Mutations at the interface of a minibinder against a Listeria Crp/Fnr regulator

The starting design is a 68-residue minibinder that lays its third and fourth helices against a Crp/Fnr family transcriptional regulator from Listeria. All structures and binding effects described here are computed rather than measured.

Target sequence, possibly a single domain of the protein: MYHDWPEMTFSEKQEIEFHCTNHFFIIRKGIIAMESKAGTVIDYLTVGDLIVTNLLDANIIFYAKTEVRLEKRELRETSLGNSTNVYNRLMLERLDEYKSAAPARVGLCLKRLATKFGTPTEKGTQIIPAFTQYDLANYCNLKREYVSLLLRNLVDAGVIRVRPKPWLVLNMDKLDDYILKNGF

Starting binder: MSVEEIEKMTREEFREYLRRLSREKGPGFEKAARQIRIDLVLSSDSNPPKFDELLEVLREVEEEYRRR

Modelled complex:
């Protein structure tokens, strides 16, 4: 019998269910949305991120935002401490972001996307893949209509360009300034 | 059912579709509804007000299901 390499492939939109208890998963291609049961995006994961389901609440939902390829690996004791710290820091960062007023929160979430998924161009930092307003609304934990208004304000301020897609951050310093001025 | 077919539905048509799906799937409804939500979210920028409407209906039917 041929031994399969433990590689898993998922199509865009596909929910990803993890049924293994003694394994972790490495993202080799693509982007995974990690959501609460209520539909709030906890984070977007990509190449280099680990998924250690033993350390995460069973109600967390994963789905492929793009085509995804995962590698399944056996869990080792030495990996658990580092992954625990990464997850705890992520949760604290997300909680701290909710202290910000909605305009600053939209800016913070755009900055996280630009930092993690940004590709420099002559005109600014291009966020790839294309995110929808609903993706951002779920990431900010705001209503889509309010995010639409706040994005328009950022466009009017010359901070971003949202059409055509993908979204472009025209000036990261202006984004930082916007976040600071609209906090609290 | 495809996002394109759902997008053509009225609120009441979609609500009835979801209620029928709930009866058909029983315990499997939660997973089916999550997949519909993912599909809708990823397609939503084509017509945001319509998808606002559809996602609201989906949330309402999910809440109905959970109260039973």
């Amino acid at each position: 019998m041929y031994h399969d390499w433990p590689e898993m492939t998922f199509s865009e939109k596909q929910e990803i269910e993890f049924h293994c208890t003694n394994h972790f998963f490495i993202i080799r291609k693509g982007i995974i949305a990690m959501e609460s049961k209520a539909g709030t995006v906890i984070d977007y994961l990509t190449v280099g991120d680990l998924i250690v389901t033993n350390l995460l609440d069973a109600n967390i939902i994963f789905y492929a935002k793009t085509e995804v390829r995962l590698e399944k690996r056996e869990l080792r004791e030495t990996s658990l401490g580092n992954s625990t710290n990464v997850y705890n820091r992520l949760m604290l960062e997300r909680l701290d972001e909710y202290k910000s007023a909605a305009p600053a929160r939209v800016g913070l979430c755009l900055k996280r996307l630009a930092t993690k998924f940004g590709t420099p161009t002559e005109k600014g930092t291009q966020i790839i893949p294309a995110f929808t307003q609903y993706d951002l609304a779920n990431y900010c934990n705001l209503k889509r209509e309010y995010v639409s208004l706040l994005l328009r304000n950022l466009v009017d301020a010359g901070v971003i360009r949202v059409r055509p897609k993908p979204w472009l951050v025209l000036n990261m310093d202006k984004l930082d300034d916007y976040i600071l001025k609209n906090g609290f | 059912m495809s996002v394109e077919e759902i997008e053509k539905m009225t609120r009441e048509e979609f609500r009835e579709y979801l209620r029928r799906l709930s009866r058909e799937k029983g315990p499997g409804f939660e997973k089916a509804a999550r997949q519909i939500r993912i599909d809708l979210v990823l397609s939503s920028d084509s017509n945001p007000p319509k998808f606002d409407e559809l996602l609201e209906v989906l949330r309402e039917v999910e809440e109905e299901y959970r109260r039973r």

Binder helix 3 crosses strands and loops of the target. Its Lys31, Arg34 and Arg37 pair with target Glu17, Glu15 and Glu35, respectively, while its Gln35, Ile38 and Leu42 gather around target Lys13. Further along, binder Asp45 pairs with target Lys165. Tyr134, on a target helix, is surrounded by binder Val41 and Ser44 from helix 3 and Asp52 and Leu55 from helix 4. Each step mutates the current lead, initially this design, and is compared with it.

Step 1 combines V41R and S43Y in helix 3 and is predicted to be advantageous. Valine rests on target Tyr134 and hydrogen-bonds through its backbone to target Thr132, whereas the longer, positive arginine forms a salt bridge with target Glu35. Binder position 43 only grazes target Lys13 as either residue. Nearby, binder Asp39 gains a salt bridge to that lysine. The new charge pairs may explain the gain, although neither mutation can be credited alone. Both are carried forward.

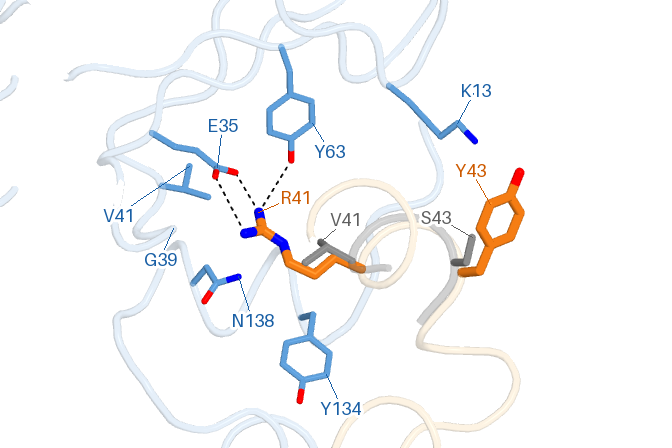
V41R and S43Y, with old side chains in gray, new ones in orange and target residues, including Lys13, Glu35 and Tyr134, in blue. Here and below, any dashes link polar atoms that lie close in one sampled model; a bond that most other predictions lack is treated as absent in the text.

Step 2, D39G, comes out behind in the prediction. The helix 3 aspartate lies against target Lys13 and pairs with its charge, while glycine hardly reaches it. Losing that pair is a likely cause, and glycine may also make the helix less stable. Asp39 stays in the binder.

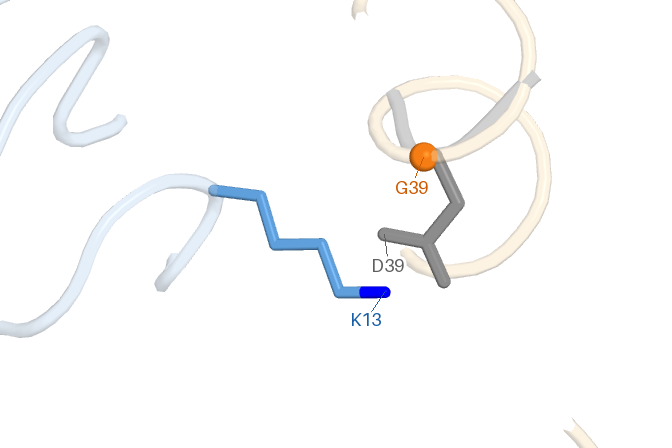
D39G beside target Lys13.

With I38W and D52E in step 3, the modelled interface deteriorates sharply. Binder Ile38 fits against target Lys13 and Tyr63; tryptophan keeps the tyrosine but exchanges the lysine for target Ala33. In helix 4, glutamate preserves the aspartate's salt bridge to target Arg144 but loses its hydrogen bond and packing with target Tyr134. Either larger side chain could be disturbing the fit, and both are discarded.

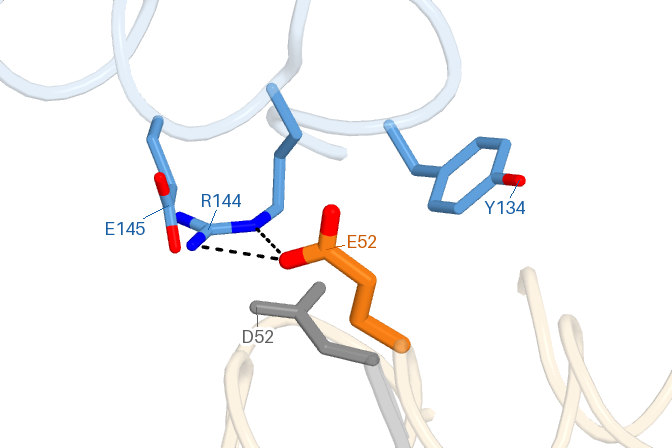
D52E with target Tyr134, Arg144 and Glu145.

Step 4 pairs R34Q with D52L and is predicted to be severely damaging. The mutations remove the charges that pair with target Glu15 and Arg144, one on each binder helix. The variant cannot be placed reliably on the target, so its contacts offer no explanation. The current lead stands.

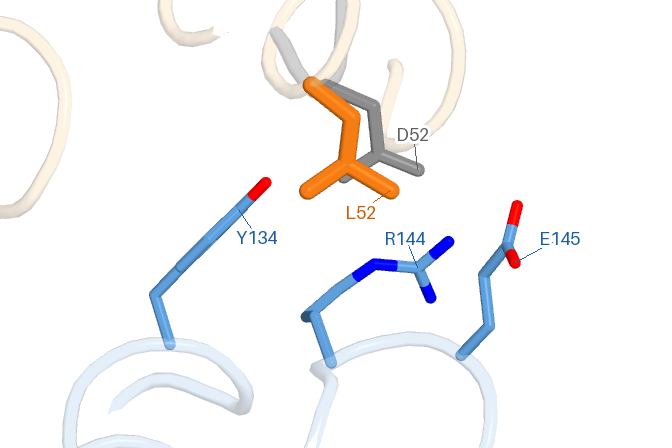
D52L near target Tyr134, Arg144 and Glu145, with the variant superimposed on the earlier design's pose.

In step 5, R41K and D52E come out far behind in the prediction and are dropped. Both conserve the charges that pair with target Glu35 and Arg144, yet no dependable binding arrangement emerges. This suggests that reach or hydrogen-bond geometry matters beyond charge at one or both positions.

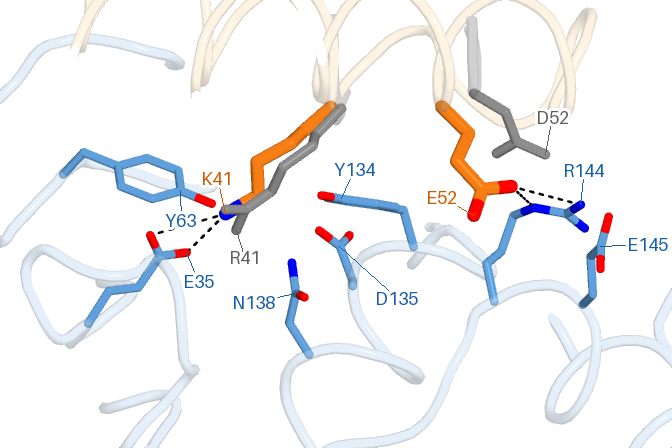
R41K and D52E with target residues including Glu35, Tyr134 and Arg144.

Step 6 introduces L42F and P48L, and the modelled interface improves. Binder Leu42 touches target Glu12 and Lys13; the broader phenylalanine keeps these and extends to target Tyr63 and Lys65. In helix 4, leucine retains the proline's contact with target Arg144 and adds packing and a backbone hydrogen bond to target Tyr134, which binder Phe51 now also touches. Fuller packing could account for the gain, as could the backbone NH that proline lacks. The mutations enter the current lead together, their separate contributions unknown.

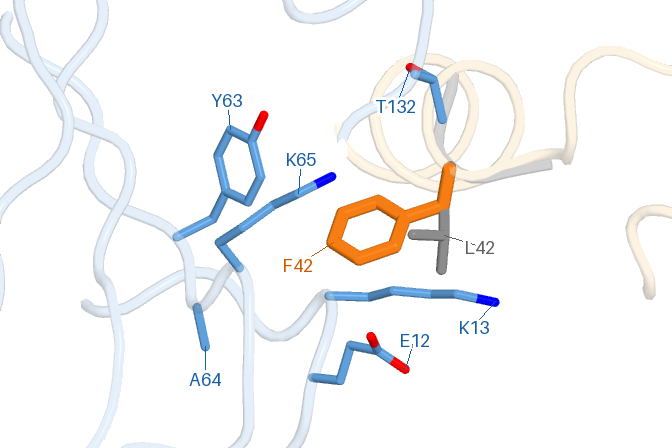
L42F among target Glu12, Lys13, Tyr63 and Lys65.

Step 7, D45L, is predicted to be highly damaging. This helix 3 aspartate hydrogen-bonds to the backbone of target Gln133 and forms a salt bridge with target Lys165. Leucine can do neither, and the variant's position on the target becomes uncertain. As the only mutation, it points to binder Asp45 as a polar anchor, and the aspartate is retained.

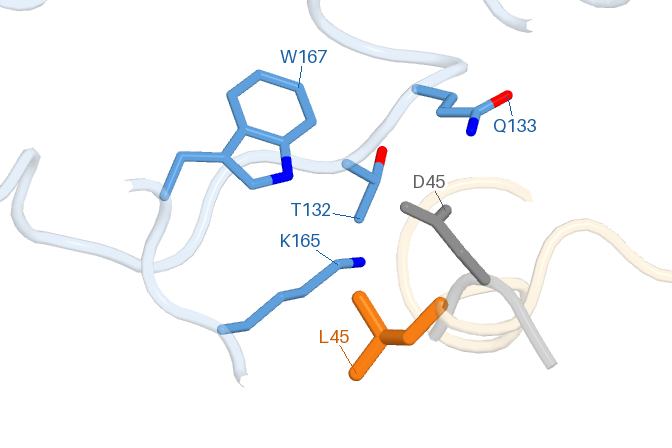
D45L with target Thr132, Gln133, Lys165 and Trp167.

Q35E and R41F, in step 8, fall far behind in the prediction. In the current lead, Gln35 hydrogen-bonds to the backbone of target Lys13. Binder Arg41 by now pairs with target Glu35, hydrogen-bonds to target Gly39, Tyr63 and Thr132, and lies on target Tyr134. The variant docks differently, with its new glutamate at target Arg73 and its new phenylalanine on target Leu50 and Ser83. Loss of the polar contacts may disfavor the original site. Neither mutation is kept.

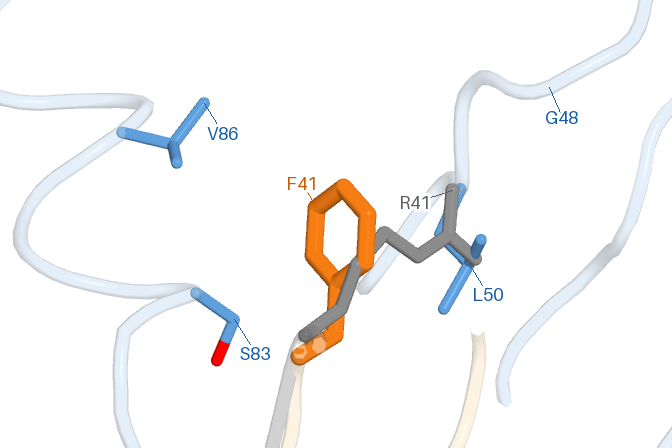
R41F near target Leu50, Ser83 and Val86, with the old binder superimposed on the new pose.

Step 9, E30Q with R41Q, is predicted to be tolerated, with essentially no change. Binder position 30, in helix 3, goes from brushing target Lys37 to having no stable contact. Binder Gln41 lacks the salt bridge but keeps the contacts with target Thr132 and Tyr134 and hydrogen-bonds to target Asn138. Meanwhile, binder Arg37 takes over the pairing with target Glu35, which may compensate. The current lead is unchanged.

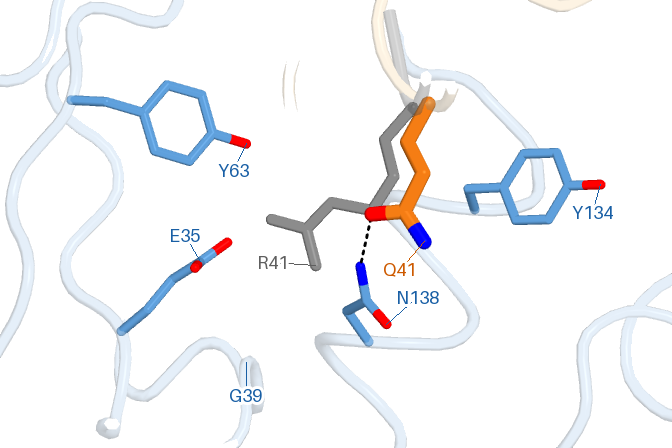
R41Q with target Glu35, Tyr63, Tyr134 and Asn138.

When step 10 makes R41Y alone, the modelled interface deteriorates greatly. Tyrosine keeps the backbone hydrogen bond to target Thr132 and rests against target Tyr134 and Asn138, but the polar links to target Glu35, Gly39 and Tyr63 disappear. A rigid ring seems a poor substitute for a flexible polar side chain here, so arginine remains.

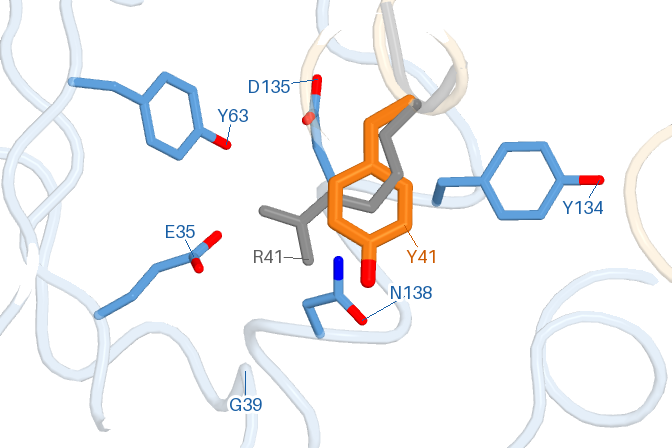
R41Y with target Glu35, Tyr63, Tyr134 and Asn138.

Step 11 places D52Y and L55F in helix 4 and is predicted to be damaging. Tyrosine lies against target Tyr134 and Arg144 without the aspartate's hydrogen bonds or salt bridge, while binder position 55 contacts Tyr134 as either residue. Binder Leu48 and Phe51 lose packing on target Arg144 and Tyr134, respectively, which suggests crowding. The pair is set aside.

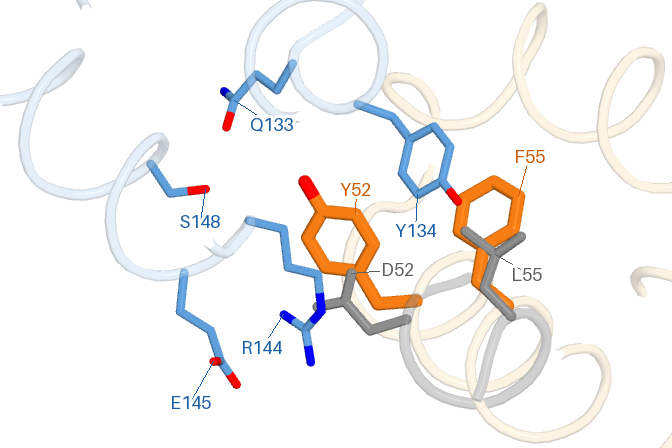
D52Y and L55F near target Gln133, Tyr134, Arg144 and Glu145.

In step 12, R34V and I38M come out far behind in the prediction. Valine still touches target Ile61 but cannot replace the salt bridge to target Glu15. Methionine keeps target Tyr63 but leaves target Lys13, and binder Phe42 loses contact with target Tyr63 and Lys65. This stretch of helix 3 appears less well seated, through either mutation or both, and neither is adopted.

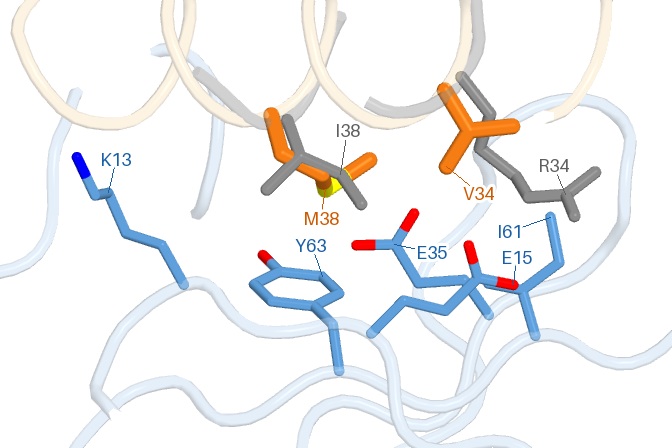
R34V and I38M with target Lys13, Glu15, Ile61 and Tyr63.

Step 13 makes L55F by itself, and the modelled interface improves. Both side chains lie against target Tyr134, while binder Phe51 loses its packing there and binder Asp52 its backbone hydrogen bond, so the contacts do not explain the gain. An aromatic partner may simply suit the tyrosine ring better. L55F joins the current lead, and the result implicates D52Y in the setback of step 11.

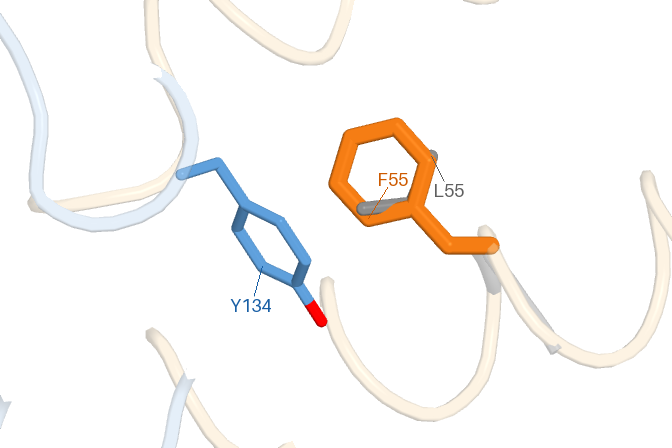
L55F beside target Tyr134.

Step 14, D52G, comes out about level in the prediction. Glycine gives up the salt bridge to target Arg144, hydrogen-bonds to target Tyr134 through its backbone, and removes a negative charge near target Glu145. Relief of that repulsion may offset the loss. The aspartate thus seems dispensable, and any harm from earlier replacements may reflect their size. Glycine is not carried forward.

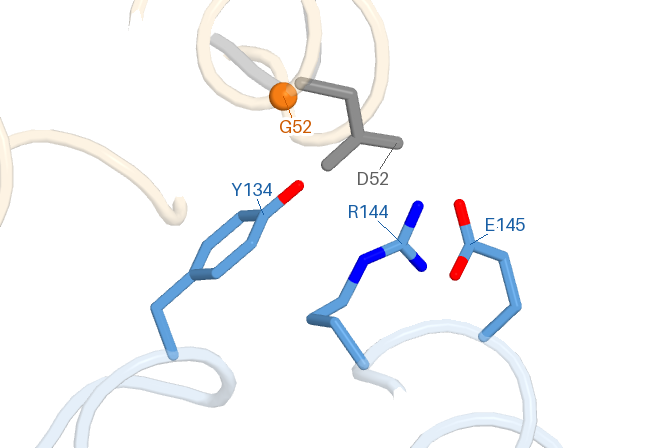
D52G with target Tyr134, Arg144 and Glu145.

Step 15 combines R41I with the reversion F42L and is predicted to be strongly damaging. The arginine's polar network and the phenylalanine's broad packing both vanish, and the binder shifts, placing its Ile41 on target Leu50 and Val86 and its Leu42 on target Phe24. One or both of the replaced residues probably help hold helix 3 at its site, and both are retained.

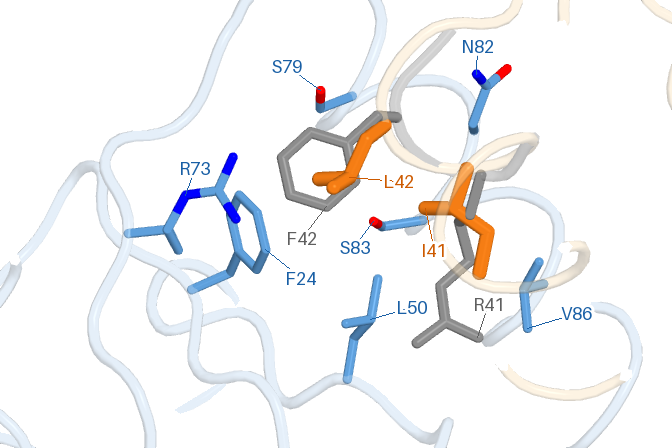
R41I and F42L near target Phe24, Leu50 and Val86, with the old binder superimposed on the new pose.

The best design overall is that of step 13, carrying V41R, L42F, S43Y, P48L and L55F. It comes out far ahead of the start in the prediction, and its interface is modelled with confidence.

Final binder: MSVEEIEKMTREEFREYLRRLSREKGPGFEKAARQIRIDLRFYSDSNLPKFDELFEVLREVEEEYRRR

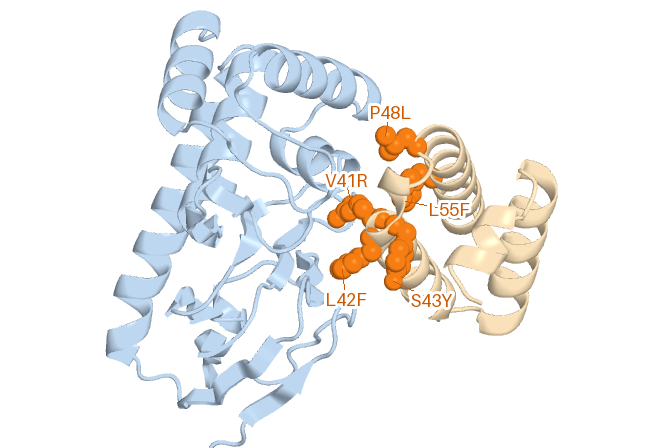
The final complex, with the target in pale blue, the binder in pale orange and side chains that differ from the start as orange spheres.

For this target, the predictions favor a helix 3 with matched charges: binder Arg34 at target Glu15, binder Asp39 near target Lys13 and, most clearly, binder Asp45 at target Gln133 and Lys165. Binder position 41 does best with a flexible hydrogen-bonding side chain, either arginine or, with Arg37 covering target Glu35, glutamine. The favored packing puts binder Ile38 and Phe42 against target Lys13 and Tyr63, and binder Leu48 and Phe55 against target Tyr134, although of these only Phe55 is supported by a single mutation. Binder position 52 is best kept small, as aspartate or glycine. The predictions disfavor glycine at binder position 39, leucine at 45, aromatic rings at 41 and bulk at 52, and, less certainly, replacing Arg34 or Ile38.